# Mutating a nanobody against a Polymorphobacter monooxygenase

The target is the antibiotic biosynthesis monooxygenase from Polymorphobacter.

Target sequence: MIIIIARAEVDPEALEIVEAAMAKMMRATWEEPGCISYSMAVEDRERGIISVVERWEDEAAIKRHFAMPHMAIFNAAVAGHGRSMDAKMYDAANERALPA

Starting nanobody, numbered sequentially rather than by an antibody scheme: EVQLVESGGGQVETGGSLRLSCQASGSISGIYIMAWFRQRPGKEREFVATISMIEDTTTYGSSVKGRFTISRDNAKSTVYLQMNSLKPEDTAVYYCYANMPYGQSWGQGTQVTVSS

In silico complex, binder last:
Amino acid sequence: MIIIIARAEVDPEALEIVEAAMAKMMRATWEEPGCISYSMAVEDRERGIISVVERWEDEAAIKRHFAMPHMAIFNAAVAGHGRSMDAKMYDAANERALPA
Amino acid sequence: EVQLVESGGGQVETGGSLRLSCQASGSISGIYIMAWFRQRPGKEREFVATISMIEDTTTYGSSVKGRFTISRDNAKSTVYLQMNSLKPEDTAVYYCYANMPYGQSWGQGTQVTVSS
């Protein structure tokens, strides 16, 4: 399993446009083979902070995700509104319950 | 880095055809998708067509489906947009787009003008 954790900063005045694009992106991504979960949410509206957590079955699923038309459509919709982005990918194994 | 250079824009009459080209250079082995977008006067940038560099699947915006065809030539690292049955509402700056892991690139745009 692969986990992607990302944090983006966008112009706060563009949040309505960005949120609409995020909703369409999430709905399309949830239908992709190998997508376990995909979440983009506004963490801080006044500062324009967006938190992203993704879980994918394998790297092949992520590569297909990068090639999806909704990825291009999302990136075009938010173009010019982004200030910064940090994204990291992690190999995850041995999923277990929270400690007692 | 990936650089994208569009060409083939110009002026054409209603009902005519144009072929746009987008040549990619630089670190191109990581490109997963290439696409065309356009910005009509006074409008936001809108989706036109995509081609998957992985599976060769294509997708089109509803306003161009059946009239435009996206294709590629891997030997030349070039993507094409064949635009047929052009209408005045197709007048726009057309932008090439590429998606890579952790990044994206846009071309500078090429003007297409369709006269009545």

All structures and binding outcomes here are computed predictions, not measurements.

## 1. Q104P

The first mutation, Q104P in the nanobody's CDR3 loop, gives a better predicted binder. Glutamine only grazes the target's N75, whereas proline settles against it. Proline's compact ring also restricts the backbone, so the gain may come from a closer fit, a steadier loop, or both. Q104P is carried forward.

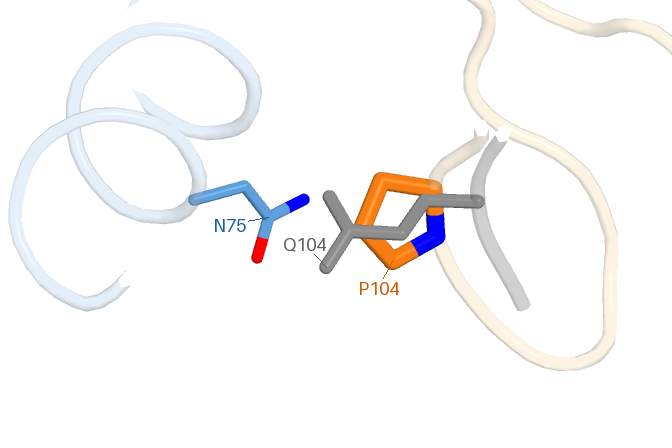
Q104P beside target N75, with the old side chain in gray, the new one in orange and the target residue in blue. Only one of the repeated predictions is pictured each time, with dashes for its possible hydrogen bonds; the text goes by what most predictions agree on, which may be fewer bonds.

## 2. Y32D

With Y32D in CDR1, predicted binding is far weaker than for the best design so far. The tyrosine lies against the target's K63, F66 and A67, a helical stretch where a broad ring can cover nonpolar surface. Aspartate is short, charged and costly to remove from water, which probably makes it a poor substitute. The variant cannot be placed reliably on the target, so its contacts are unknown. Y32 stays.

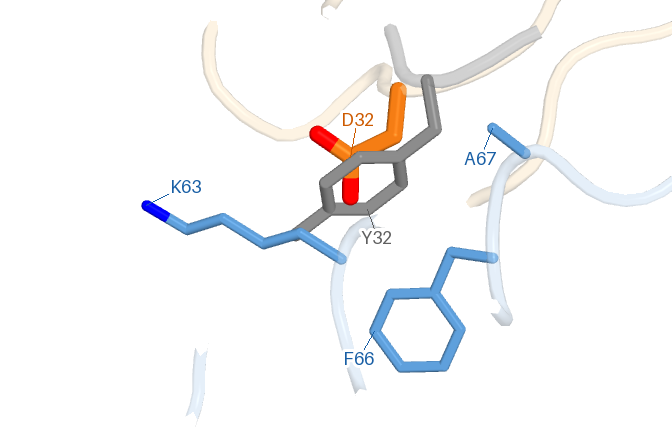
Y32D, shown with target residues K63, F66 and A67.

## 3. T59I

The CDR2 variant T59I is predicted to bind worse. Threonine rests on the target's P69. Isoleucine keeps the branched shape but trades the hydroxyl for a larger hydrocarbon group, and no dependable model of the complex emerges. The site may prefer a small, partly polar side chain, and threonine is retained.

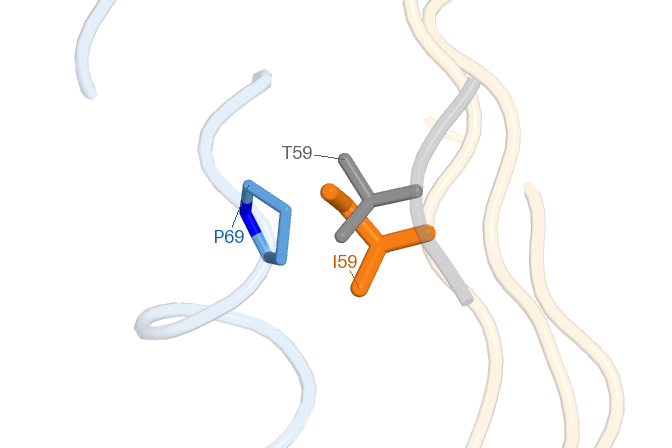
T59I next to the target's P69.

## 4. P104L

P104L replaces the new CDR3 proline with leucine, and predicted affinity is lower. Leucine still touches the target's N75, but over in CDR2 the nanobody's I54 loses a contact with target A67. Reaching N75 is evidently not the whole story: proline's rigidity may help seat the rest of the binder. The design keeps P104.

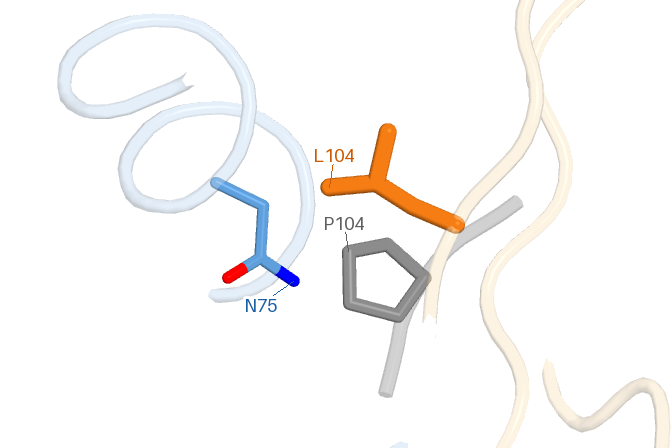
P104L and target residue N75.

## 5. Y97R

Y97R, at the base of CDR3, makes a much poorer predicted binder. In the best design so far, this tyrosine presses against the target's A72 and N75 and also forms a hydrogen bond with N75. Arginine can donate hydrogen bonds too, but a flexible, charged chain is probably a bad match for this uncharged patch of helix. The variant has no trustworthy pose and is dropped.

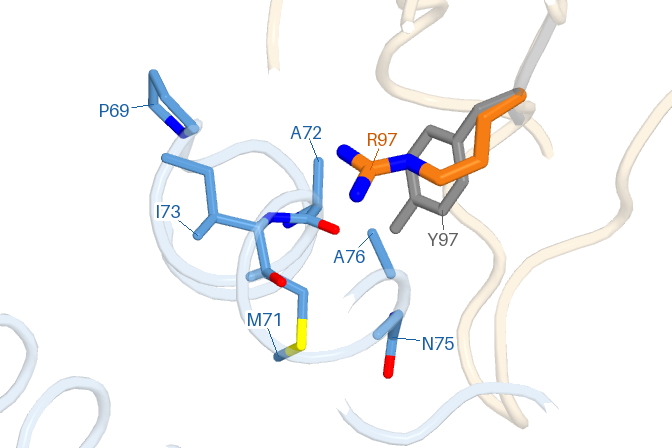
Y97R laid onto the earlier design's pose, with target residues P69, M71, A72, I73, N75 and A76.

## 6. S52D

The nanobody is predicted to bind more weakly with S52D in CDR2. Serine sits just within reach of the target's A67, while the aspartate variant's position on the target is uncertain. One plausible reading is that a larger, charged group is unwelcome beside alanine's methyl, which offers nothing to balance the charge. S52 remains.

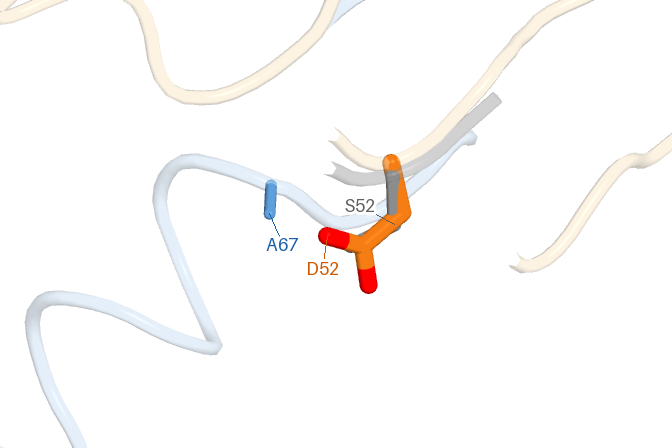
S52D near target A67.

## 7. N99D

Changing the CDR3 asparagine to aspartate, N99D, lowers predicted affinity. N99 forms a hydrogen bond to the backbone of the target's F66. Aspartate has almost the same shape, but lacks the amide NH2 that can donate to a backbone carbonyl. Losing that donor is a likely cause, though the variant's pose is too uncertain to confirm it. Asparagine is kept.

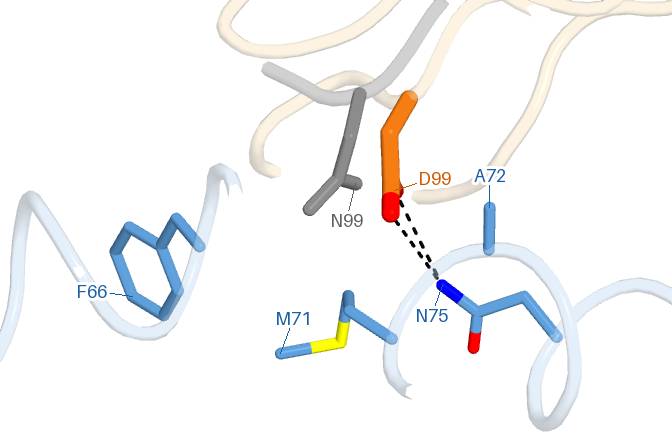
N99D among target residues F66, M71, A72 and N75.

## 8. Y32N

Back in CDR1, Y32N is a poorer predicted binder than the best design so far. Asparagine holds on to the target's F66 but gives up tyrosine's contacts with K63 and A67, and the nanobody's I54 also leaves A67. Since asparagine is neutral, charge alone seems unlikely to explain the earlier Y32D result. The reach of the ring appears to matter, and tyrosine stays.

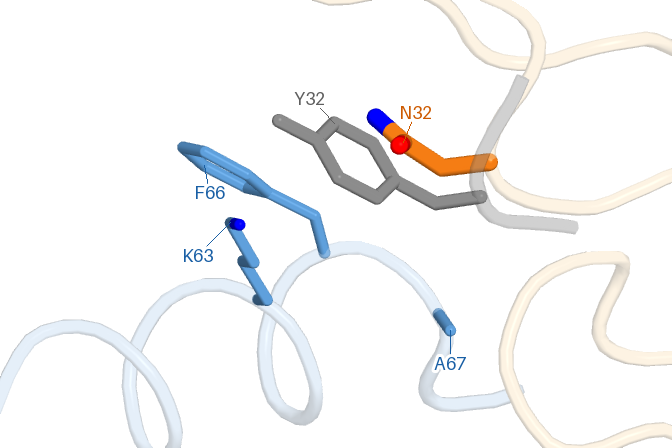
Y32N with the target's K63, F66 and A67.

## 9. M53F

M53F puts phenylalanine into CDR2, and the variant is predicted to bind more tightly. Neither side chain makes lasting contact with the target, so the contacts do not explain the gain. The stiffer ring might help organize the loop, but that is conjecture. M53F joins Q104P in the best design so far.

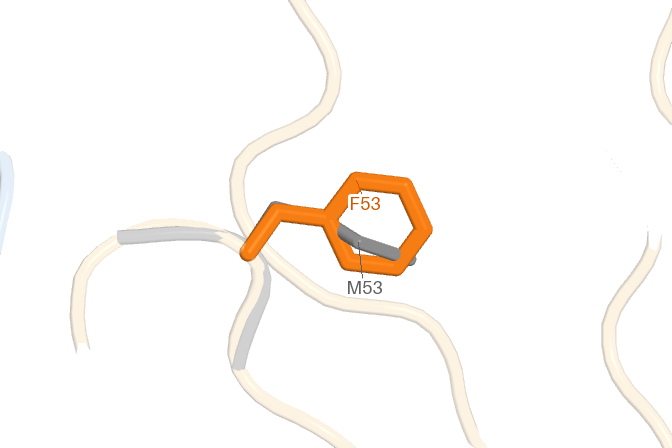
M53F, with no target residue close enough to be drawn.

## 10. I33A

Predicted binding is much stronger with I33A, which trims a CDR1 side chain to a methyl group. Alanine still meets the target's A67, as isoleucine does. The new contacts appear in CDR2, where the nanobody's I54 now reaches target K63 and R64.

The bulky isoleucine may have been holding the surfaces apart, so that removing it lets a neighboring loop lie along the helix. Although lysine and arginine end in charges, their hydrocarbon stems can make good partners for a nonpolar residue like I54. I33A is carried forward with Q104P and M53F.

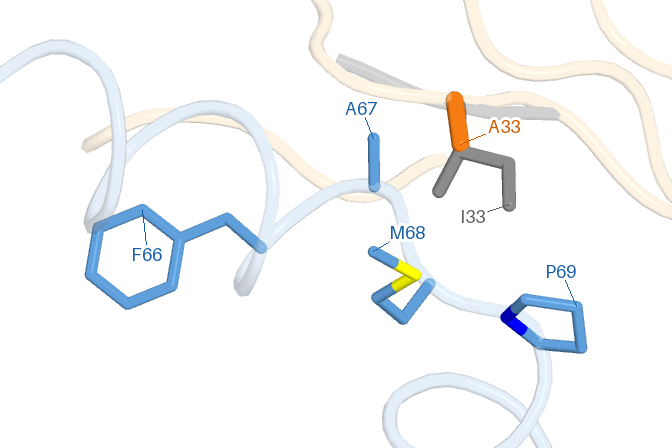
I33A alongside target residues F66, A67, M68 and P69.

## 11. Y32R

The CDR1 mutation Y32R is predicted to make binding far weaker. Arginine touches the target's F66 but misses K63 and A67, both of which tyrosine covers. Its positive charge may also be unwelcome near K63. Acidic, neutral and basic replacements have now all fallen short, which suggests that the flat aromatic ring is what suits this patch. Y32 is retained.

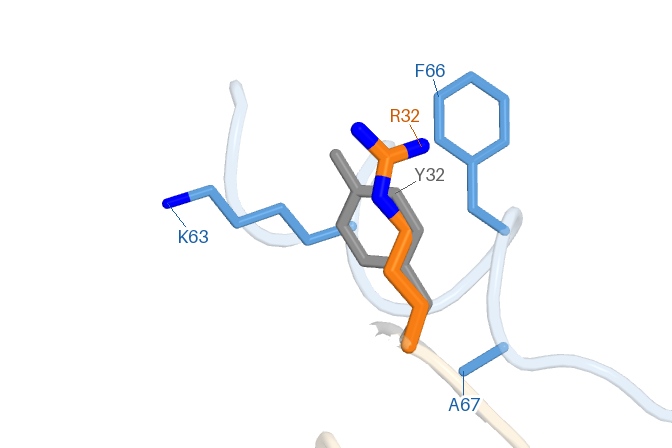
Y32R and target residues K63, F66 and A67.

## 12. Y97F

Y97F removes only a hydroxyl from CDR3, and predicted affinity is much lower. Phenylalanine sits against the target's A72 and N75 but cannot make tyrosine's hydrogen bond to N75. The nanobody's N99 picks up a hydrogen bond to N75, without making up the loss. Together with Y97R, this suggests that the site needs a hydroxyl held in place by a rigid ring, so tyrosine stays.

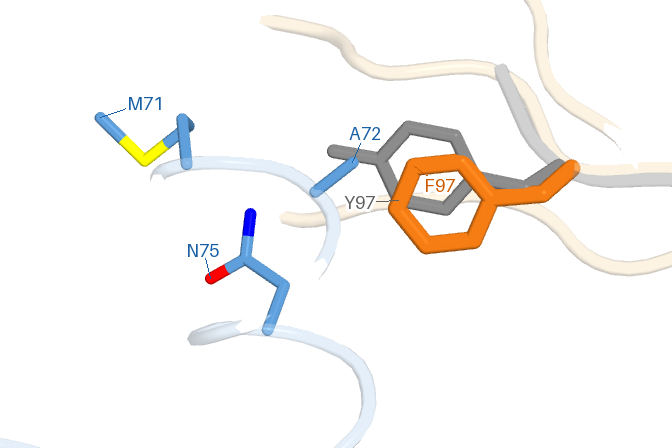
Y97F beside the target's M71, A72 and N75.

## 13. S52K

With S52K in CDR2, the nanobody is predicted to bind far worse. Lysine makes fuller contact with the target's A67 than serine does, but the nanobody's I54 comes away from target K63, R64 and A67. The longer side chain seems to displace a more useful neighbor. As with S52D, added size or charge could be responsible, and serine is kept.

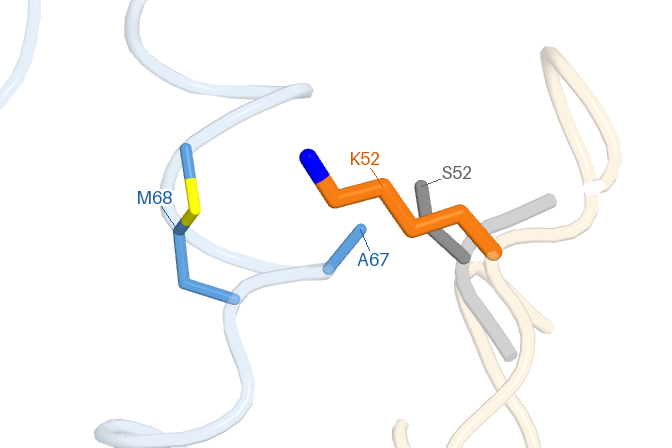
S52K with target residues A67 and M68.

## 14. T59L

T59L, also in CDR2, yields a poorer predicted binder. Leucine leans on the target's P69 just as threonine does, so the contacts offer no clear explanation. Both leucine and isoleucine are larger than threonine and lack its hydroxyl, which hints that extra hydrophobic bulk is unhelpful here. T59 remains.

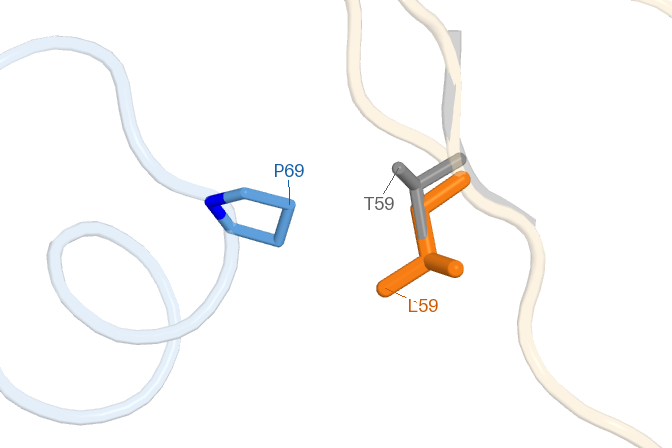
T59L beside target P69.

## 15. T50Y

Predicted affinity is far lower after T50Y in CDR2. Threonine touches only the target's P69, whereas tyrosine spreads over A67, M68, P69 and A72 and forms hydrogen bonds to the backbone of A67 and M68. The nanobody's N99 also gains contact with target M71.

Elsewhere, however, the nanobody's I54 loses target K63 and R64, and its framework residue F37 loses target I73. The large ring may act as a wedge, making contacts of its own while shifting the wider interface. The mutation is not kept.

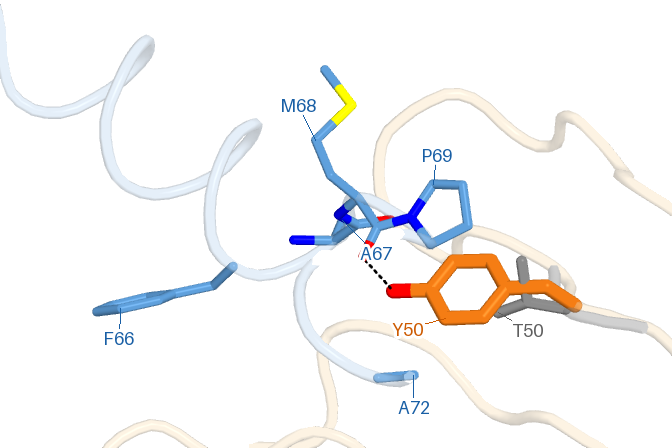
T50Y among the target's F66, A67, M68, P69 and A72.

## 16. I54V

I54V shortens a CDR2 side chain by one carbon and leaves predicted binding about the same. Valine reaches the target's K63, R64 and A67 as isoleucine does, so either branched, nonpolar residue seems adequate. With no clear gain, the design keeps I54.

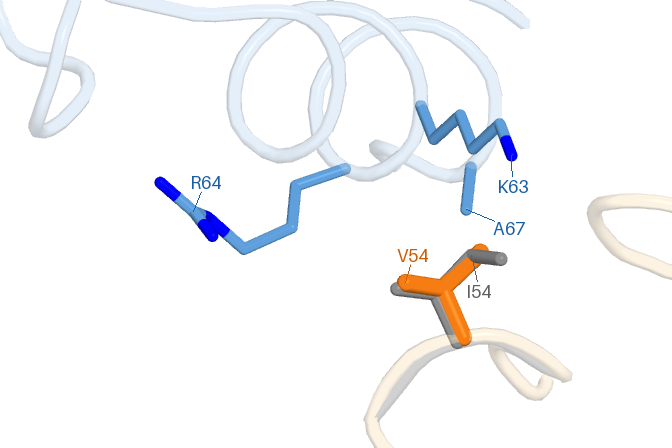
I54V with target residues K63, R64 and A67.

## The final design

The best design overall carries I33A, M53F and Q104P. It is predicted to bind far better than the starting nanobody, and its interface is modelled with confidence.

Final sequence: EVQLVESGGGQVETGGSLRLSCQASGSISGIYAMAWFRQRPGKEREFVATISFIEDTTTYGSSVKGRFTISRDNAKSTVYLQMNSLKPEDTAVYYCYANMPYGPSWGQGTQVTVSS

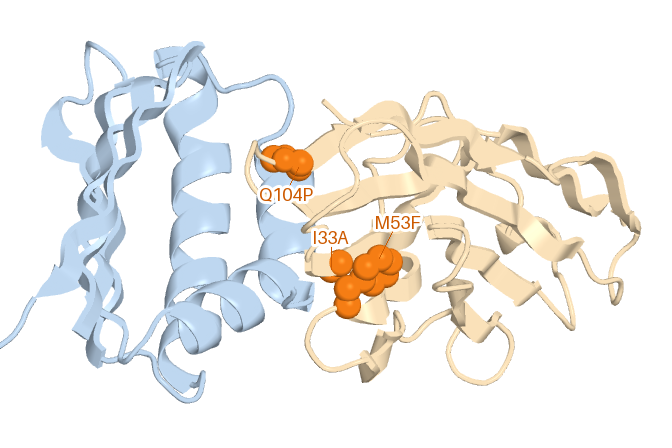
The whole final complex, with the target in pale blue, the nanobody in pale orange and the side chains changed by I33A, M53F and Q104P as orange spheres.

## What this target wants from a binder

The predictions favor a close fit along the target's mostly helical stretch from K63 to A76. At one end, they favor an aromatic ring at nanobody position 32, covering target K63, F66 and A67, and isoleucine or valine at 54, against target K63, R64 and A67. Small side chains nearby, the nanobody's A33, T50 and S52, appear to leave room for that fit. Phenylalanine is preferred to methionine at 53 despite having no steady contact.

In CDR3, the predictions favor specific hydrogen bonds, from the nanobody's Y97 to target N75 and from its N99 to the backbone of target F66, along with a proline at 104 resting on N75. The nanobody's T50 and T59 meet target P69, and both are preferred to the larger residues tried. Its E55 touches target R64, and its framework residues F37, F47 and W106 together cover target A72, I73 and A76, though no variant tests these positions.

The changes to avoid, according to the predictions, are charged replacements at nanobody positions 32, 52, 97 and 99, loss of the Y32 ring or the Y97 hydroxyl, and extra bulk facing target A67 to P69. A side chain that touches more of the target can still weaken predicted binding, as S52K and T50Y do while dislodging contacts elsewhere.